# A nanobody against phosphoribosyl-AMP cyclohydrolase

Let's begin on the surface our nanobody covers: a helix, the turn at its end, and a neighbouring strand. They belong to bacterial phosphoribosyl-AMP cyclohydrolase, an enzyme of histidine biosynthesis.

Here is the target: MTTDPIEPKCREQGSEFLPKFDSNGLLSAVVTHAETAEVLMVAFMDREALDATIASGEAHFHSRSRGRLWKKGESSGHVLKVAEIGVDCDQDALVLRCHPQGPTCHTGAASCFYRRLEDGSLHRV

And here is the starting binder: QLQLVESGGGLVQPGGSLRLSCEASGSISSIYVMAWYRQAPGKQRELVAWITRDGYTGYADSVKGRFTISRDNAKNTVYLQMNSLRPEDTAIYYCAASTLIGGPLNRHWGKGTPVTVSS

In silico complex, binder last:
Amino acid sequence: MTTDPIEPKCREQGSEFLPKFDSNGLLSAVVTHAETAEVLMVAFMDREALDATIASGEAHFHSRSRGRLWKKGESSGHVLKVAEIGVDCDQDALVLRCHPQGPTCHTGAASCFYRRLEDGSLHRV
Amino acid sequence: QLQLVESGGGLVQPGGSLRLSCEASGSISSIYVMAWYRQAPGKQRELVAWITRDGYTGYADSVKGRFTISRDNAKNTVYLQMNSLRPEDTAIYYCAASTLIGGPLNRHWGKGTPVTVSS
């Protein structure tokens, strides 16, 4: 069998988990706080990262700068415990609803989205 | 009900090999990924290797190149071939299965099989 794409209606209307990775083998993952719905970070997953996340219940991503699997918080202990995985309509992006075990951002902030663009400049929120 | 039974643990010298087995029974069709974890005394349980129902595999950096996970679908059994063992690999090794039923990321655990690597 060739590598023909799955029909769009199978992903959009069916019940099967059929994650769709882009031409680089990646899909987007948005991390939200499971209780507040605050967006904490955005990252990318390849098949390995997705499977490691499901296997462990803790968020893993693909590090594009290192070209390898990256477990969020592995060194710091500030892991993201995944409570729910939301899947978008064509299954090419995920929302990871997480209980963070400390600050999500390496800067110490709860969210990596700690600045807002206002009047042409970034301001801390 | 999903049940997981590990076997194959034991005492081995550094540089040696062991093969762990995990036989799954019960509601096996719901399994998305089977994994091996290990827990050394005083440490948290860590993910070592995994294999999905579609055959994709992955490994922790600490075991890449030394450990190989595989599956025999006819026996519903997952294996962990552990080569070039080091004292740092000493731990209780647990088989786990992650399903997509009963809530997100529901994991089922075996009772564990001890592995000791000592000179």
């Amino acid at each position: 069998m060739t590598t023909d794409p799955i029909e769009p209606k199978c992903r959009e209307q069916g019940s099967e988990f059929l994650p769709k990775f882009d031409s680089n083998g990646l899909l987007s993952a948005v991390v939200t706080h499971a209780e507040t719905a605050e967006v904490l970070m955005v990252a990318f997953m390849d098949r390995e990262a997705l499977d490691a996340t499901i296997a462990s219940g803790e968020a893993h991503f693909h590090s594009r700068s290192r070209g390898r699997l990256w477990k969020k918080g592995e060194s710091s202990g500030h892991v993201l415990k995944v409570a729910e995985i939301g899947v978008d309509c064509d299954q090419d992006a995920l929302v990871l609803r997480c209980h963070p075990q400390g600050p999500t951002c390496h800067t110490g902030a709860a969210s990596c989205f700690y600045r807002r663009l206002e009047d042409g400049s970034l301001h801390r929120v | 009900q999903l049940q997981l039974v590990e076997s194959g643990g034991g005492l081995v010298q550094p540089g040696g090999s062991l093969r762990l087995s995990c036989e799954a029974s019960g509601s096996i069709s719901s399994i998305y990924v089977m994994a091996w974890y290990r827990q050394a005394p005083g440490k948290q349980r860590e993910l070592v290797a995994w294999i999905t129902r579609d055959g994709y595999t992955g490994y922790a950096d600490s075991v890449k190149g030394r450990f190989t996970i595989s599956r025999d679908n006819a026996k519903n059994t997952v294996y962990l071939q552990m080569n070039s063992l080091r004292p740092e690999d000493t731990a209780i090794y647990y088989c786990a299965a992650s399903t997509l039923i009963g809530g997100p990321l529901n994991r089922h655990w075996g009772k564990g099989t001890p592995v000791t690597v000592s000179s």

Every structure and outcome here is a computed view of the interface, not a laboratory measurement. Numbering is sequential along each chain, with no antibody scheme.

At the outset, the binder's Y32 and V33 in CDR1 and W50, T52 and Y56 in CDR2 cover the helix, helped by framework residues Y37 and L47. CDR3 reaches from the helix's end to the strand. We compare each mutant with the best design so far, the parent sequence.

## The helix and its closing turn

After L105I and R107Q, both in CDR3, the binder is predicted to bind tighter. Isoleucine keeps leucine's contacts with the target's I54, G57 and V82 and adds I85. Glutamine hydrogen-bonds to the target backbone at A55, where arginine uses S56. Either mutation could be responsible, and both enter the parent sequence.

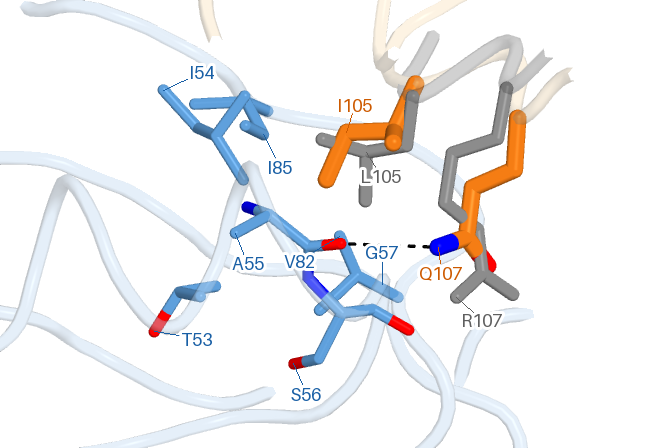
L105I and R107Q near target I54, A55, S56 and I85, with old side chains gray, new ones orange and target residues blue. Dashes in these pictures mark polar contacts in a single prediction; the description keeps to bonds found in a majority of the models.

As long as Y32G and S98D are included, the binder is expected to fall far short of the parent sequence. No reliable pose emerges, so we can only infer why. Glycine removes tyrosine's hydrogen bonds to target R47 and D51, while aspartate puts a charge where serine bonds to the target backbone.

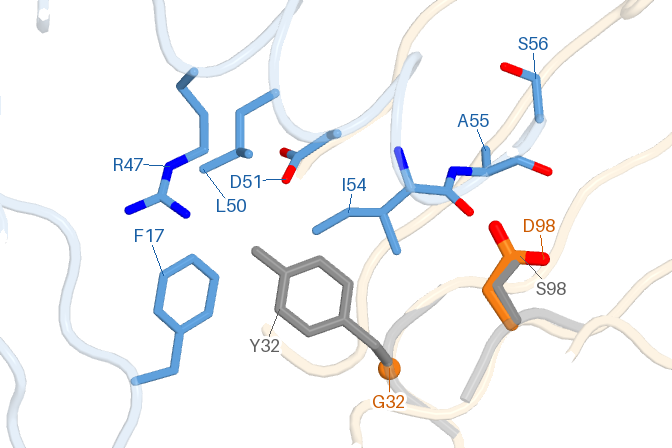
Y32G and S98D laid onto the parent's pose, near target R47, D51, I54 and A55.

## CDR3 along the strand

The predicted affinity of the G103R, I105L mutant comes out behind the parent sequence. Arginine gains a salt bridge to target E84, but the binder's P104 loses that same partner, and leucine only grazes the target. A new salt bridge need not mean a net gain.

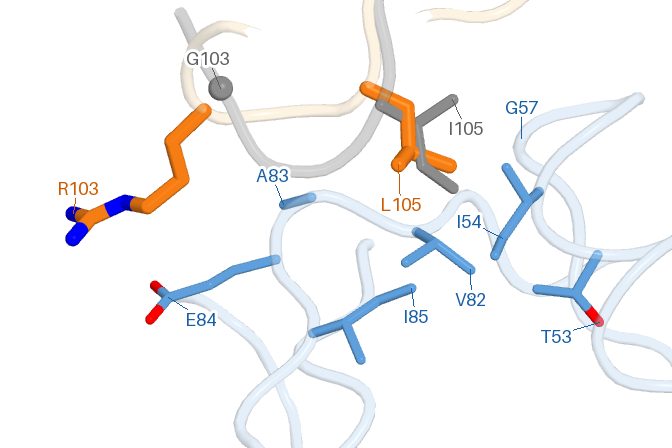
G103R and I105L beside target G57, E84 and I85.

When you put I101V and I105L into the binder, predicted affinity roughly holds. Neither residue at 101 makes lasting contact. Leucine gives up packing against target I54 and I85 but gains a backbone hydrogen bond to A83, perhaps compensating. The parent sequence stays.

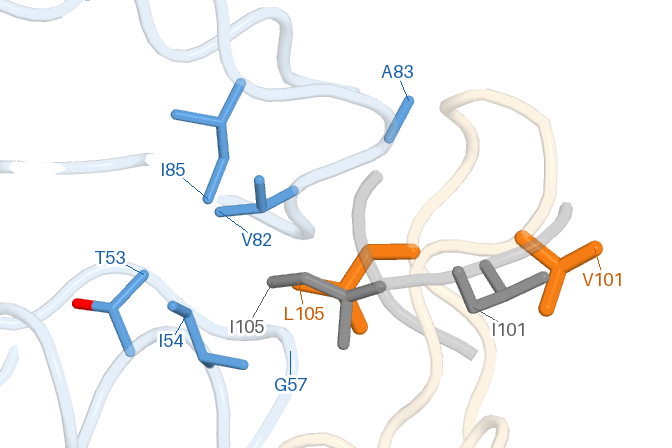
I101V and I105L, with target G57, V82 and A83.

## Where CDR1 and CDR3 flank the helix

In the Y32I, G103R mutant, the binder's modelled hold is much weaker. Isoleucine still touches target I54 but cannot make tyrosine's hydrogen bonds. Arginine again pairs with target E84, while the binder's P104 loses its strand contacts. Both losses may matter.

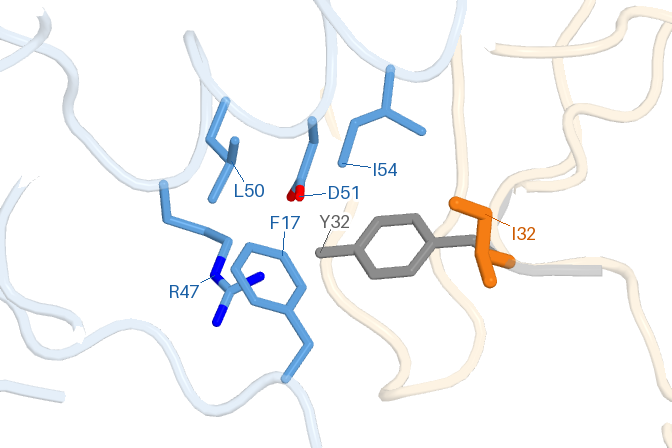
Y32I beside target R47, D51 and I54.

After V33A and Q107R, the binder is expected to bind far more loosely. The shorter alanine keeps target A55 but loses I54, and arginine moves its hydrogen bond back to target S56. The binder's L47 and P104 also shed contacts, suggesting a wider disturbance.

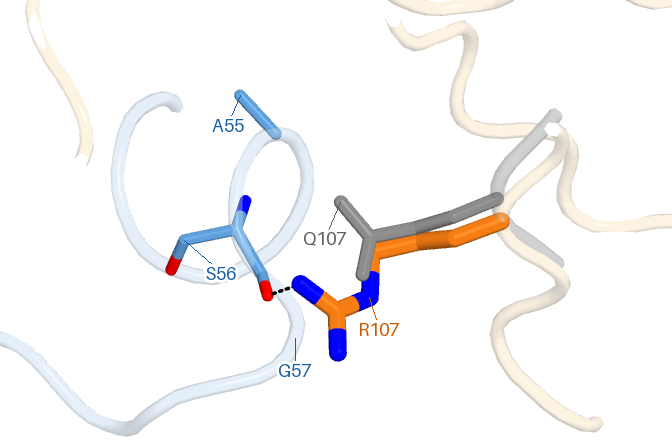
Q107R beside target A55, S56 and G57.

With Y32K and I105K included, the binder is predicted to trail the parent sequence badly. Its placement is too uncertain to read contacts from. Both original residues lie against the target's hydrophobic I54, where burying charged lysines would plausibly be costly.

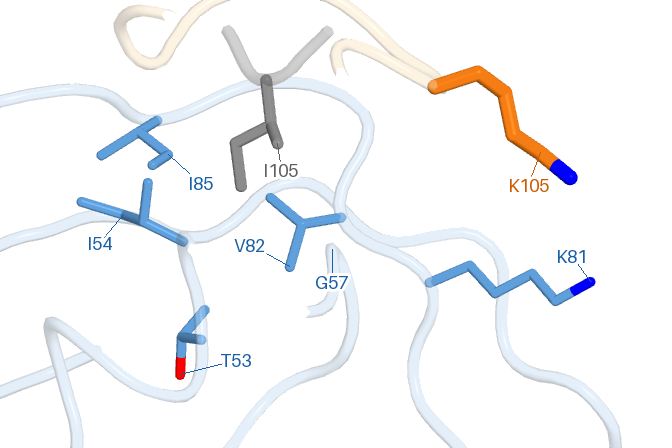
I105K superimposed on the parent's pose, near target I54, V82 and I85.

The computed affinity of the Y32W, Q107R mutant comes out far behind. Tryptophan rests against target F17 and I54 but loses the bonds to R47 and D51. Arginine again bonds to target S56 instead of A55. Both mutants restoring it fare badly, which hints at a preference for glutamine without isolating it.

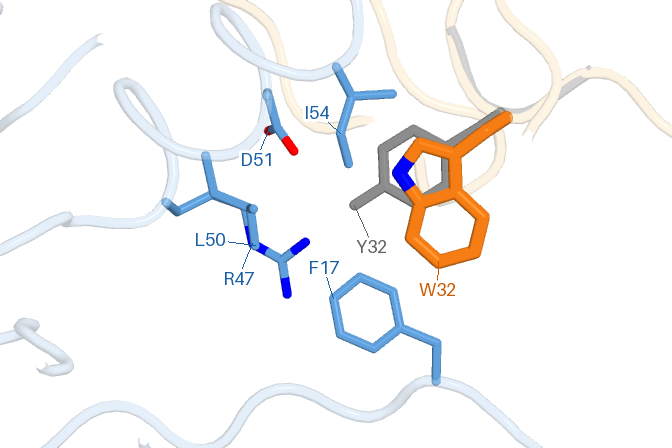
Y32W among target F17, R47, D51 and I54.

## The strand's acidic edge and the helix face

When you put P104K and I105L into the binder, predicted affinity rises. Proline's packing against target A83 and E84 gives way to a lysine salt bridge with E84, and leucine's backbone bonds to target A83. Since I105L has brought no gain in other pairings, the charge pair is the likelier explanation, though it is never tested alone. We carry both forward.

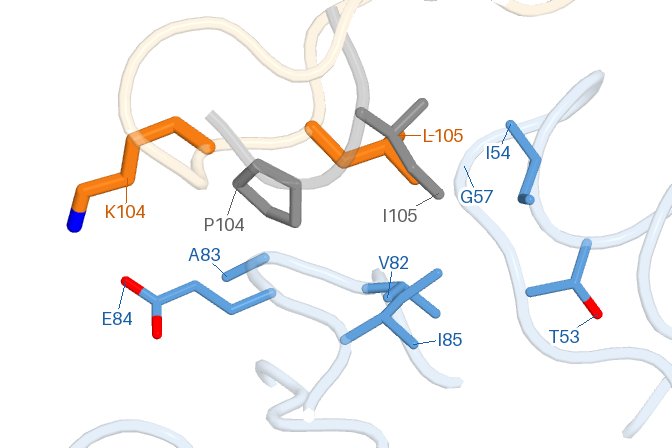
P104K and I105L beside target V82, A83 and E84.

In the Y32I, G102Y mutant, the predicted hold is weaker. In this parent, Y32 lies against target F17 and I54, and isoleucine retains only I54. Position 102 finds no stable partner either way, though replacing glycine could restrict the loop.

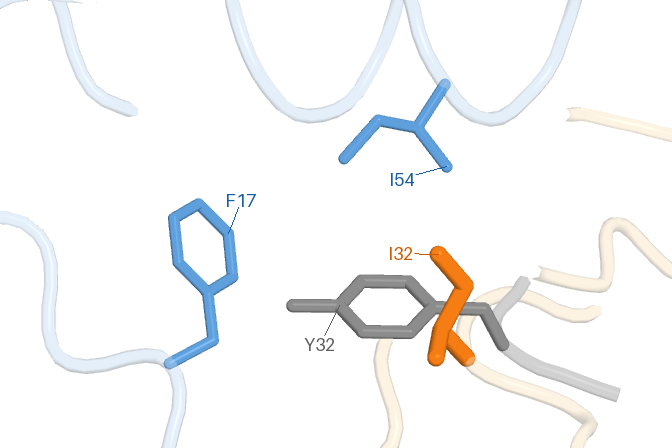
Y32I with target F17 and I54.

After R53K in CDR2 and G103R, the binder is predicted to bind more loosely. Position 53 makes no lasting contact before or after. Arginine at 103 turns a glancing contact with target E84 into packing and a salt bridge, so the contacts don't explain the decline.

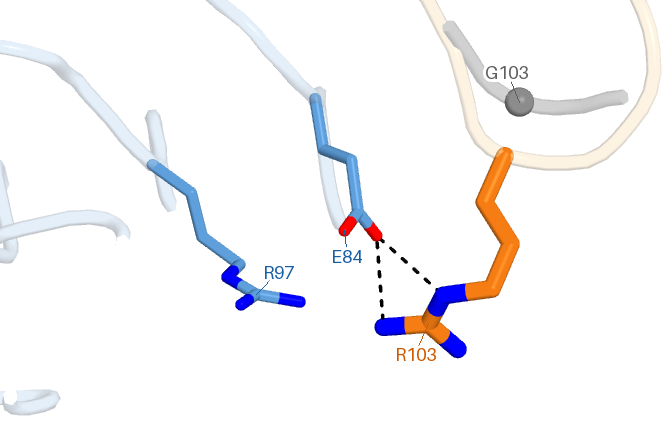
G103R near target E84 and R97.

As long as Y56S and S98T are included, the binder is expected to underperform the parent sequence by a wide margin. Threonine preserves serine's bonds to the backbone of target I54 and A55. At binder position 56, however, the ring lying against target R47 is gone, and serine merely brushes D51. That looks like the costlier change.

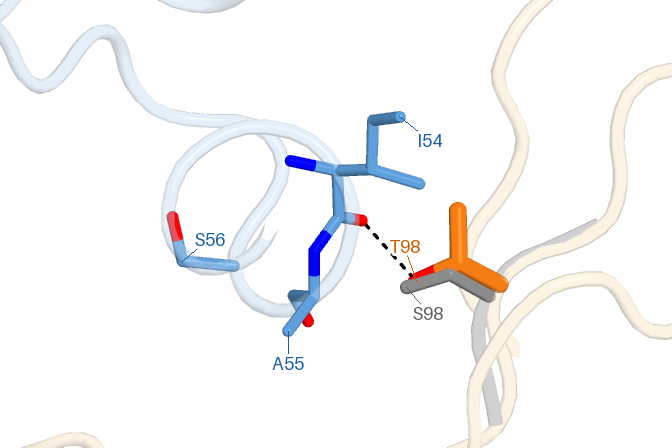
S98T beside target I54, A55 and S56.

The modelled affinity of the Y56S, G103S mutant also comes out far behind. Serine at 103 gains a hydrogen bond to target E84, but the packing against target R47 again disappears. That shared loss strengthens our inference that the binder's Y56 matters.

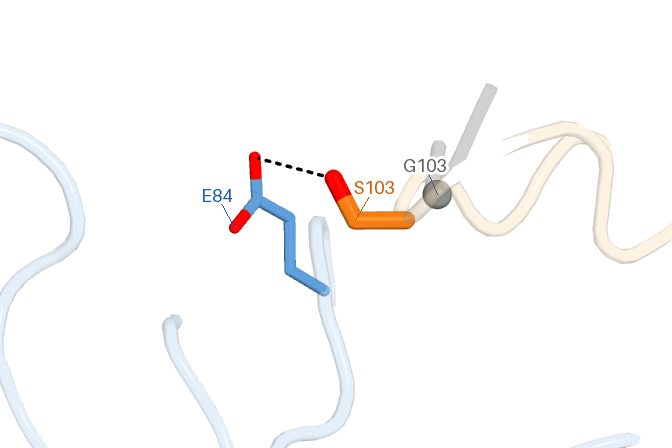
G103S next to target E84.

## Around the target's I54

When you put K104I and L105Y into the binder, predicted affinity stays about level. Isoleucine trades the salt bridge with target E84 for packing, while tyrosine adds hydrogen bonds to the target backbone at I54 and G57. With other contacts slipping, gains and losses may cancel. We keep the parent sequence.

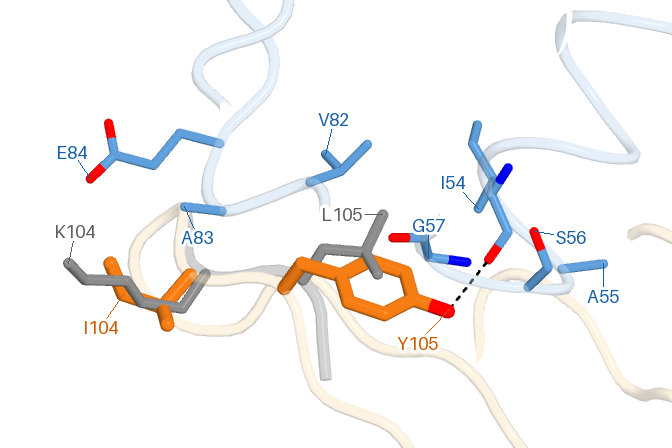
K104I and L105Y near target I54, G57, A83 and E84.

In the Y32I, V33A mutant, the binder's computed hold is stronger. Locally, contacts shrink: position 32 loses target F17 but keeps I54, and position 33 loses target I54 but keeps A55. Some framework and CDR2 contacts go too, yet the binder's S98, K104 and Q107 gain packing against target A55, E84 and G57, respectively. Each mutation has appeared in losing combinations, so perhaps together, in this parent, they let the binder settle differently. Both are kept.

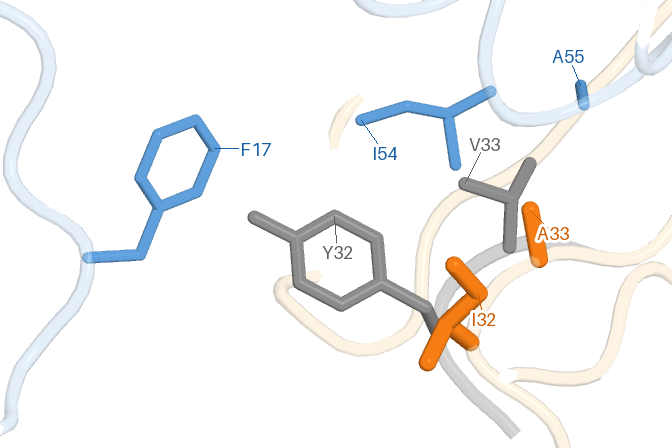
Y32I and V33A beside target F17, I54 and A55.

## The whole interface

The best design carries Y32I, V33A, P104K and R107Q. Its interface is modelled with confidence, and it is predicted to bind far better than the starting binder.

Its sequence is: QLQLVESGGGLVQPGGSLRLSCEASGSISSIIAMAWYRQAPGKQRELVAWITRDGYTGYADSVKGRFTISRDNAKNTVYLQMNSLRPEDTAIYYCAASTLIGGKLNQHWGKGTPVTVSS

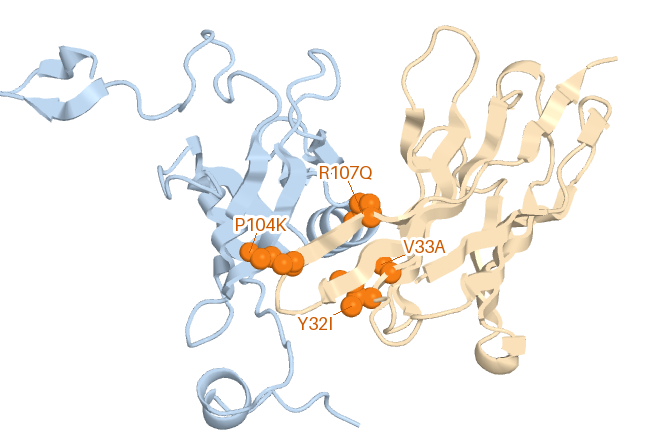
The final complex, with the target pale blue, the binder pale orange and side chains that differ from the start as orange spheres.

So what does this target want? Mutations come in pairs here, so single-position preferences remain inferences. Along the helix, the predictions favor aromatic cover, especially the binder's Y56 against target R47, with the untested W50 alongside. At the helix's end, they favor neutral polar side chains, the binder's S98 and Q107. The binder's I32 and A33 suit target I54 and A55 when introduced together.

Toward the strand, the predictions favor an uncharged, bulky residue at binder position 105 and lysine at 104 facing target E84, although I104 with Y105 does about as well. They argue against serine at binder position 56 and arginine at 103 or 107 and, less certainly, against glycine or tryptophan at 32 and charges at 32, 98 or 105.